A protein surface that mixes greasy side chains with acidic and basic ones poses a chemical dilemma. A binder gains by covering nonpolar groups, but pays for every charge or hydrogen-bonding group that it removes from water without supplying a partner. Such a surface on the gammaproteobacterial quinol monooxygenase YgiN was the target for a 119-residue nanobody. All structures and binding outcomes described here were computed, not measured.

Target sequence: MFIAVYEFEIKAGTEAAFRAAWLDVTKAIYQFCGSYGSRLHCSENPLIFVGYAQWPDRAQWERDHQLTDPVYLTARQKMRDCLVQSRTVYTLDVCDDYLQSVHS

Starting nanobody: QVQLQESGGGLVQAGGSLRLSCAASERTVSDLTMGWYRQAPGKEREFVATIRRSGSTYYADSVKGRFTISRDNAKNTVYLQMNSLKPEDTAVYYCAASRGFEDFLYDYWGQGTQVTVSS

Backbone model:
Amino acid sequence: MFIAVYEFEIKAGTEAAFRAAWLDVTKAIYQFCGSYGSRLHCSENPLIFVGYAQWPDRAQWERDHQLTDPVYLTARQKMRDCLVQSRTVYTLDVCDDYLQSVHS
Amino acid sequence: QVQLQESGGGLVQAGGSLRLSCAASERTVSDLTMGWYRQAPGKEREFVATIRRSGSTYYADSVKGRFTISRDNAKNTVYLQMNSLKPEDTAVYYCAASRGFEDFLYDYWGQGTQVTVSS
């Protein structure tokens, strides 16, 4: 399983718009591009967010999916408008996995 | 591992044209999503244009019809042709690259080249 870790720096005052747009983007990527889903993390800096994405392999992550879904295209632009900067911080292969389900 | 070097910036009169170049090393530009960003003094960095591995291009609304992104695989270089330049286009222009398909998740950045548009 392939992991990509992203860092997002956002413009002041855009947190709500960024998080909403990010969610629409990740749902479309999950639905149409074969991702295993992702999670967005708040950090101690309120303008910095960290994304964690799971994929079958690097090739699926690297593929040009040419996604034309209108919801995705709109959300992608809204997400870009909120960003100061973003980058892929890590690309990883899972060696060993002991993540457990979280429930009461 | 990918190194990006911008060139072609400078001073130009309003209404003029300029072509920026971004030479890549260590990876073929056709294997990357490539993009241009800019940052004006006292402002945040903003998206300008992208070219995906497929050749599909996307532009910020503020530059549509005036700017064209292209690539030359033989020279391993991406270009930004800027026409009908305005004083508002004055900024440091950055080349960026990503191995993923997303055109907002860039792994590699150049040092920037200054573009100044005088009235």

Residues were numbered sequentially along each chain, with no antibody numbering scheme. Each mutant was compared with the parent, the best design up to that point. The starting nanobody could not be placed reliably on the target.

## Mutant 1: F104V

Against the target, the F104V form was predicted to perform worse than the parent. The substitution exchanged an aromatic ring in CDR3 for a small, branched side chain. Neither design adopted a dependable binding orientation, so contacts could not explain the difference. F104 was retained.

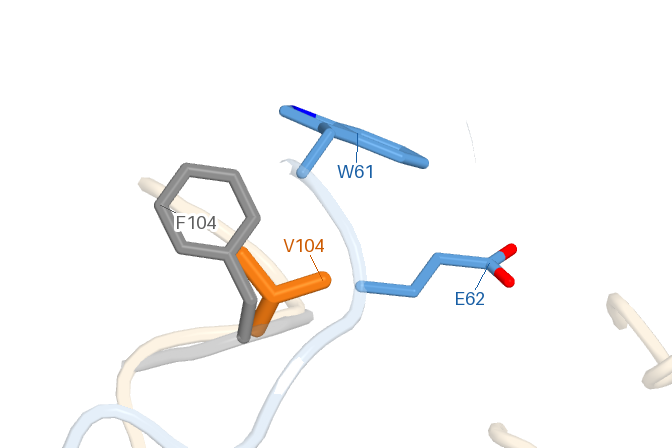
F104V near target W61 and E62, with the old binder laid onto the new pose, the old side chain in gray, the new one in orange and target residues in blue. Only one of the repeated predictions is pictured each time, with dashes for its possible hydrogen bonds; some don't hold up in repeat predictions, and the text doesn't count them.

## Mutant 2: R53K

When R53K was put into the binder, predicted affinity for the target rose. The complex now had a well-defined arrangement, in which K53 in CDR2 hydrogen-bonded to the backbone of target E62. Both side chains are positive, so the benefit may have come from a better fit of lysine's compact ammonium group. This mutant became the parent.

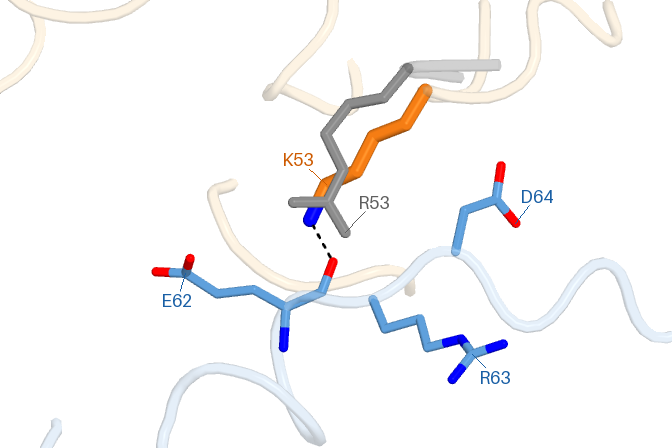
R53K beside target E62, R63 and D64.

## Mutant 3: F101P

F101P rendered the binder neither more nor less potent in predicted binding. In CDR3, F101 had rested against target I29, C33, W55 and H65, whereas proline only grazed the target stretch from W61 to H65. The ring's packing thus appeared dispensable, although the contacts did not reveal what compensated for it. The parent was kept.

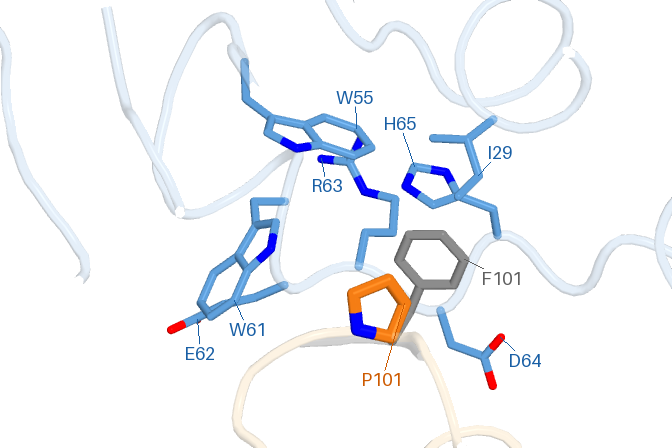
F101P with target I29, W55 and W61 through H65.

## Mutant 4: K53Y

With K53Y, interaction with the target was predicted to be disfavoured. The substitution removed the lysine that had bonded to the backbone of target E62, and the mutant could no longer be positioned with confidence. A bulky, neutral ring was probably a poor replacement for a flexible cation beside this acidic part of the target. K53 stayed.

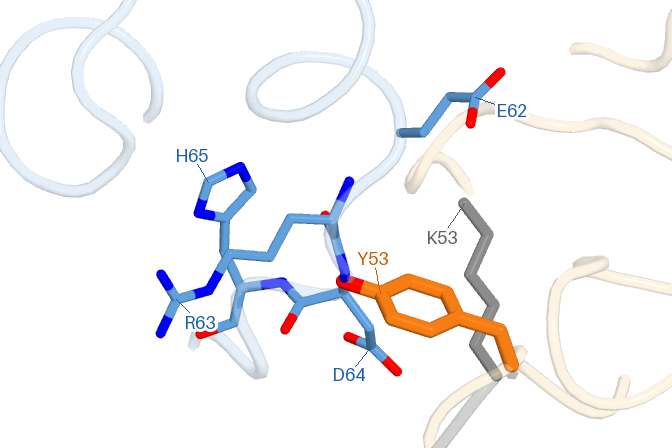
K53Y laid onto the earlier design's pose, with target E62, R63, D64 and H65.

## Mutant 5: R52V

The R52V form bound less well than the parent in the prediction. R52 in CDR2 had sat close to target R76, a potentially repulsive pairing, yet replacing it with valine left the binding orientation uncertain. Removing the charge was evidently not enough, at least with a nonpolar, branched replacement. The substitution was dropped.

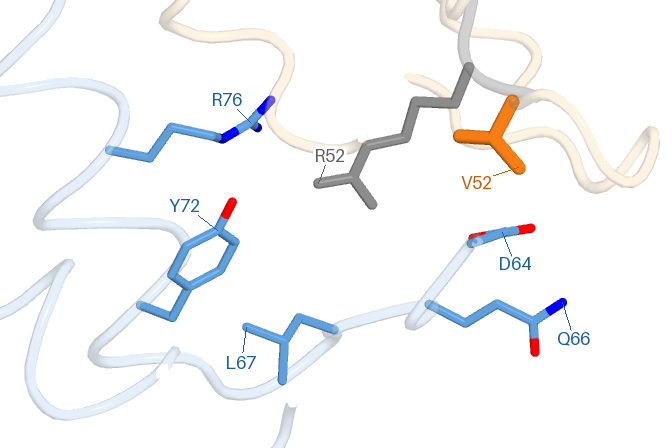
R52V with target D64, Q66, L67, Y72 and R76.

## Mutant 6: F104Y

When F104Y was introduced, computed affinity held. Binder F104 had nestled against target F8, R76, M79 and L83 while its backbone hydrogen-bonded to target S86. Tyrosine preserved all of this and also reached target V25, and binder L105 gained contact with target S86. This largely hydrophobic patch seemed to accept either ring, but the added contacts brought no advantage, and F104 remained.

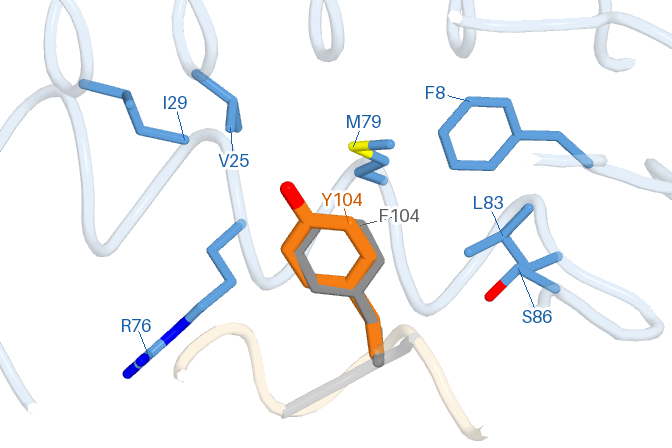
F104Y among target F8, V25, R76, M79, L83 and S86.

## Mutant 7: R52I

R52I lowered the binder's predicted potency. Like valine, isoleucine removed the positive charge near target R76, and again no reliable complex emerged. Both residues are hydrophobic and branch close to the backbone, so either feature might have been unsuitable at this CDR2 position. The parent was unchanged.

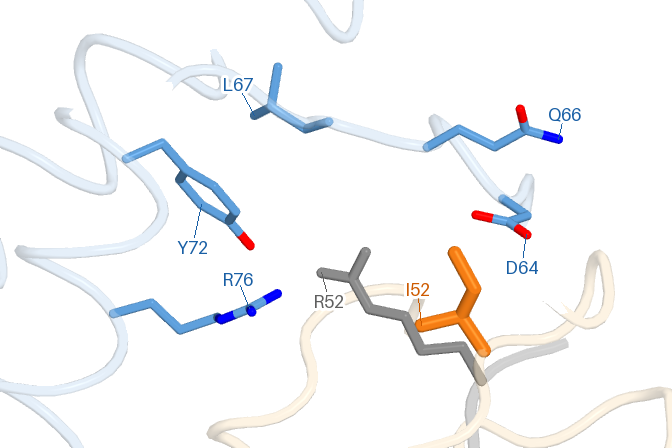
R52I with target D64, Q66, L67, Y72 and R76.

## Mutant 8: D103Y

Under the D103Y substitution, modelled interaction with the target was disfavoured. D103 in CDR3 had lain against target R76 and formed salt bridges with target R76 and R80. The tyrosine mutant had no trustworthy orientation from which to read contacts. The likely cost was the loss of a carboxylate that balanced these arginines, and D103 was kept.

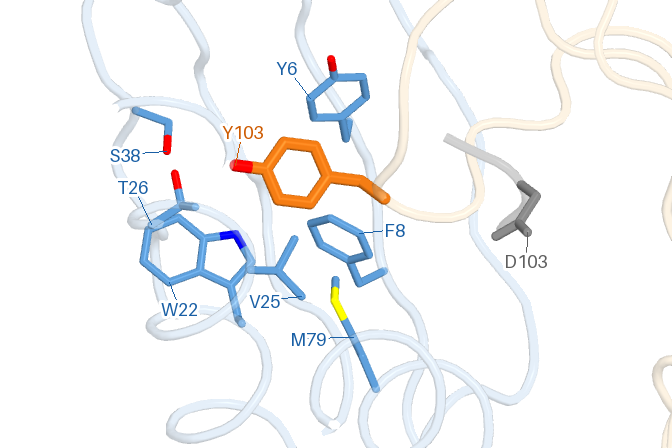
D103Y laid onto the earlier design's pose, with target Y6, F8, W22, V25 and M79.

## Mutant 9: Y58Q

Against the target, the Y58Q form was predicted to perform on a par with the parent. Y58 in CDR2 had packed against target R76, and glutamine hydrogen-bonded to that residue instead. Binder framework residue E44 also gained a salt bridge with target K11. The new polar contacts apparently did no more than offset the lost packing, and the substitution was not adopted.

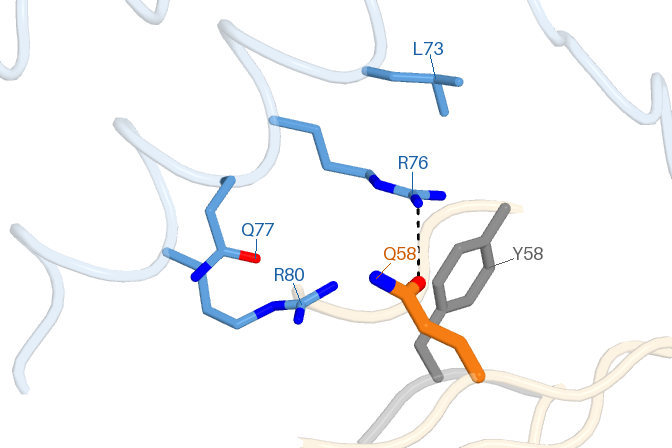
Y58Q beside target L73, R76, Q77 and R80.

## Mutant 10: R99Y

With R99Y in the binder, predicted affinity stayed level. R99 in CDR3 had leaned on target W61 and E62 and hydrogen-bonded to target T91, but also lay near the like charge of target R58. Tyrosine kept the packing while shedding both the bond and the repulsion, effects that may have cancelled. R99 was retained.

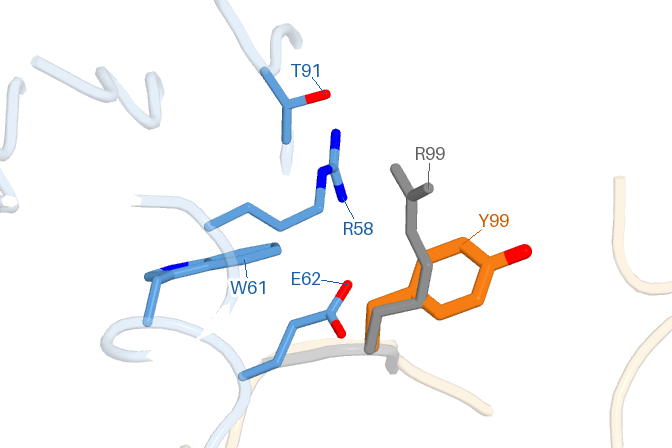
R99Y with target R58, W61, E62 and T91.

## Mutant 11: D103L

D103L rendered the binder less potent in the prediction. Leucine resembles aspartate in shape but cannot form its salt bridges with target R76 and R80, and the mutant's placement became uncertain. Together with D103Y, this suggested that the position depended on negative charge, which neither aromatic nor aliphatic bulk could replace. The aspartate stayed.

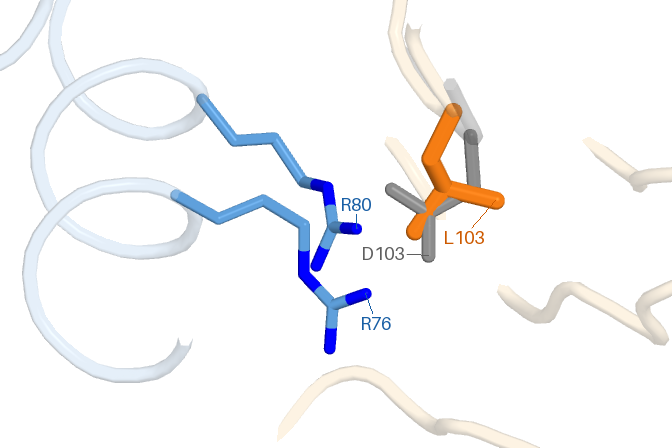
D103L laid onto the earlier design's pose, with target R76 and R80.

## Mutant 12: Y106V

With Y106V, interaction with the target was predicted to be favoured. Y106 in CDR3 had only brushed target S86, R87 and T88, whereas V106 formed a backbone-to-backbone hydrogen bond with target S86. Binder L105 gained packing against target S86 and R87, and binder E102 against target Y72, while binder D103 lost its packing against target R76.

Valine favours extended backbone conformations, so it may have helped CDR3 line up with this target strand. The substitution was carried forward alongside R53K.

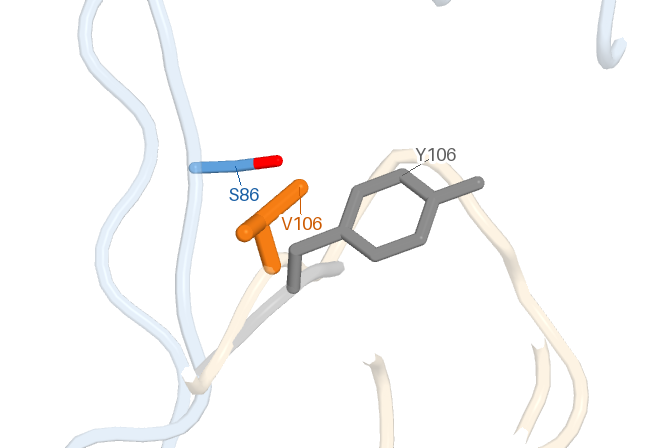
Y106V beside target S86.

## Mutant 13: R52S

The R52S form outperformed the parent in predicted binding. Binder R52 had touched target D64 while remaining close to the positive target R76. Serine removed that like-charge pairing and hydrogen-bonded to target D64, although binder L105 lost contact with target F8.

Valine and isoleucine had also removed the charge, so serine's small size and hydroxyl group probably made the difference, with the caveat that they were tested in an earlier parent. The parent became R52S/R53K/Y106V.

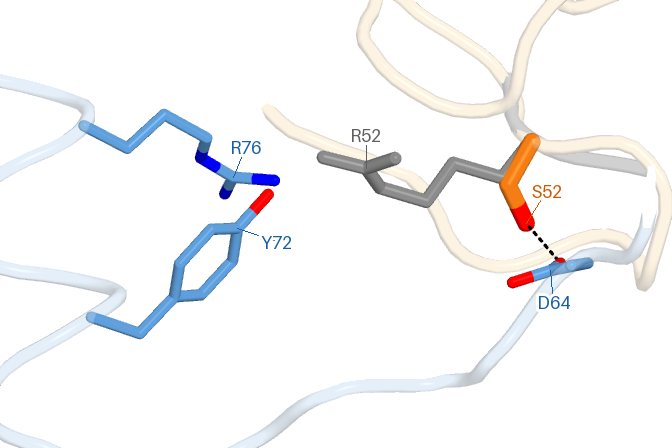
R52S with target D64, Y72 and R76.

## Mutant 14: F101P

When F101P was put into this parent, computed affinity held. The phenylalanine's contacts with target I29 and H65 gave way to proline packing against target W55 and W61. Binder E102 reached target I29 and binder L105 regained target F8, while binder D107 lost its bond to the backbone of target T88. The loop seemed able to redistribute its contacts at little net cost. F101 was kept.

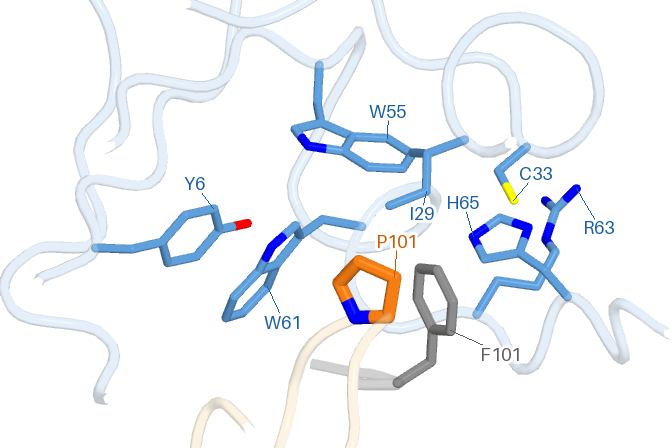
F101P among target I29, C33, W55, W61 and H65.

## Mutant 15: G100R

G100R left the binder's predicted potency about the same. G100 in CDR3 had made only glancing contact with target W61 and E62. Arginine lay against target W61 and hydrogen-bonded to its backbone, but binder D107 lost a hydrogen bond to target T88. There was evidently room for a large side chain, though the local gain may have been spent elsewhere. Glycine was retained.

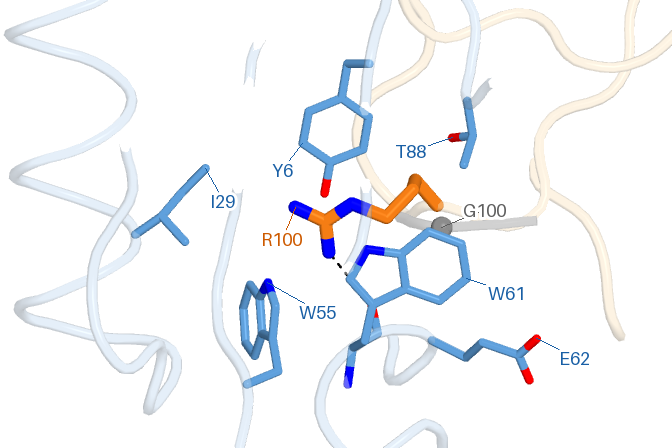
G100R with target W55, W61, E62 and T88.

## Mutant 16: K53E

Under the K53E substitution, predicted interaction with the target was disfavoured. Binder K53 had bonded to the backbone of target E62 and rested against target D64. Glutamate still touched D64, but lost the bond and brought a like charge next to it. New packing by binder E44, E102 and L105 apparently did not compensate. Lysine, now preferred over arginine, tyrosine and glutamate, remained in the parent.

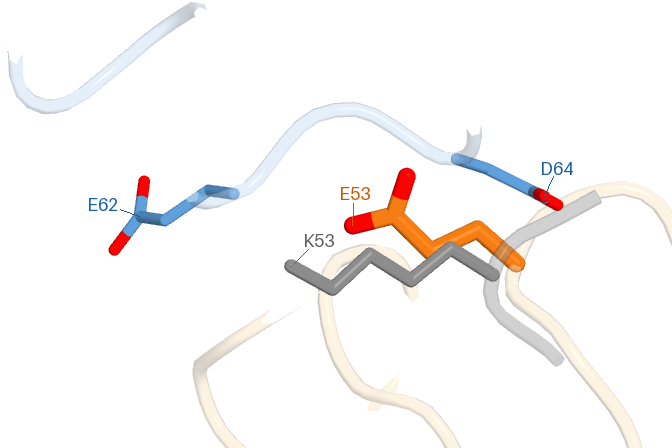
K53E beside target E62 and D64.

## Mutant 17: F104G

Against the target, the F104G form was predicted to perform far worse than the parent. Glycine preserved the backbone hydrogen bond to target S86 but gave up the ring's packing against target R76, M79 and L83. Binder L105 also lost target R87, while binder E44, F101 and D103 gained contacts.

Since tyrosine had been tolerated and valine had been worse in the starting design, a large aromatic group appeared important here. Glycine's flexibility may have added to the penalty. F104 was kept.

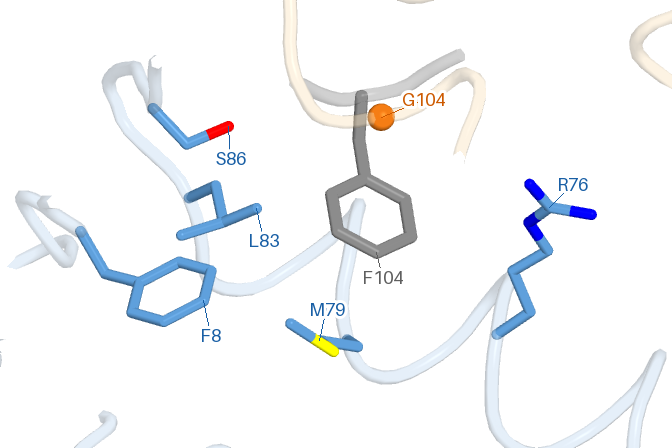
F104G with target F8, R76, M79, L83 and S86.

## Mutant 18: Y58D

When Y58D was introduced, predicted affinity rose sharply. In this parent, binder Y58 had hydrogen-bonded to target Q77, whereas aspartate formed salt bridges with target R76 and R80. Binder E44 gained packing and a salt bridge with target K11, and binder L105 recovered target F8.

In an earlier parent, glutamine had also reached target R76 and brought the E44 salt bridge, without benefit. That comparison pointed to the negative charge, facing arginines one helical turn apart, as the main cause. Y58D was carried forward.

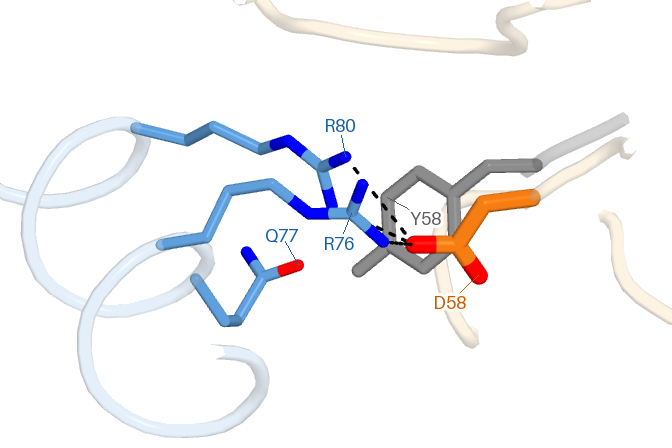
Y58D beside target R76, Q77 and R80.

## Mutant 19: D107L

D107L rendered the binder far less potent in predicted binding. D107 in CDR3 had hydrogen-bonded to both the backbone and the side chain of target T88, which leucine could only lie against. Binder E44 lost its salt bridge with target K11, binder S54 its packing against target D64, and binder R99 its bond to the target T88 backbone, although E44 and R99 found other packing. The spread of these changes suggested that the aspartate helped hold the whole binder in register. D107 was retained.

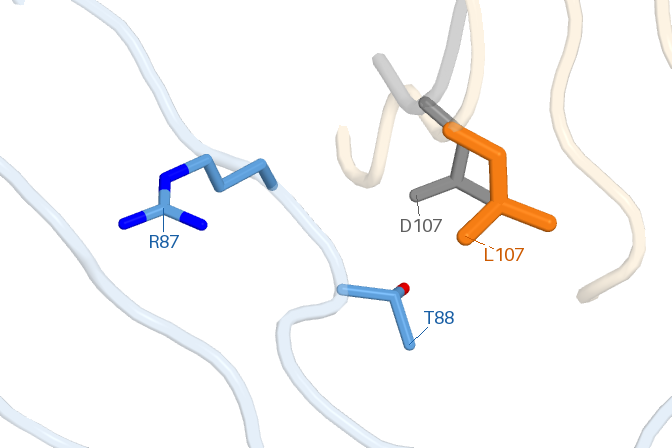
D107L beside target R87 and T88.

## The final design and the target's preferences

The best design was R52S/R53K/Y58D/Y106V. It was predicted to bind far better than the starting nanobody, and its interface was modelled with confidence.

Final sequence: QVQLQESGGGLVQAGGSLRLSCAASERTVSDLTMGWYRQAPGKEREFVATISKSGSTDYADSVKGRFTISRDNAKNTVYLQMNSLKPEDTAVYYCAASRGFEDFLVDYWGQGTQVTVSS

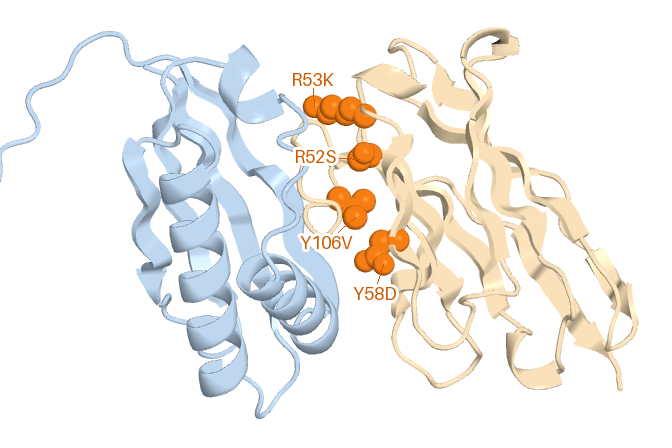
The final complex, with the target in pale blue, the binder in pale orange and the side chains of R52S/R53K/Y58D/Y106V as orange spheres.

The predictions favoured an aromatic anchor next to a hydrogen-bonded stretch of CDR3. Binder F104 covered target R76, M79 and L83, while binder L105 lay against target Y6, F8, S86 and R87. Tyrosine also served at position 104, but valine and glycine were disfavoured. The backbones of binder F104 and V106 bonded to target S86, with valine preferred to tyrosine at 106, and binder D107 secured target T88 through polar bonds that leucine could not supply. Binder positions 99 to 101 were more permissive, accepting the substitutions tried without clear gain or loss.

Around this core, the predictions favoured matching each local charge. The target's basic R76 and R80 called for aspartates at binder positions 58 and 103, while its acidic E62 and D64 region suited a small hydrogen-bonding residue at binder position 52 and lysine at 53. The changes to avoid, on these predictions, were branched hydrophobic residues at 52, an acid or a bulky ring at 53, a small side chain at 104, and hydrophobic replacements for the aspartates at 103 and 107.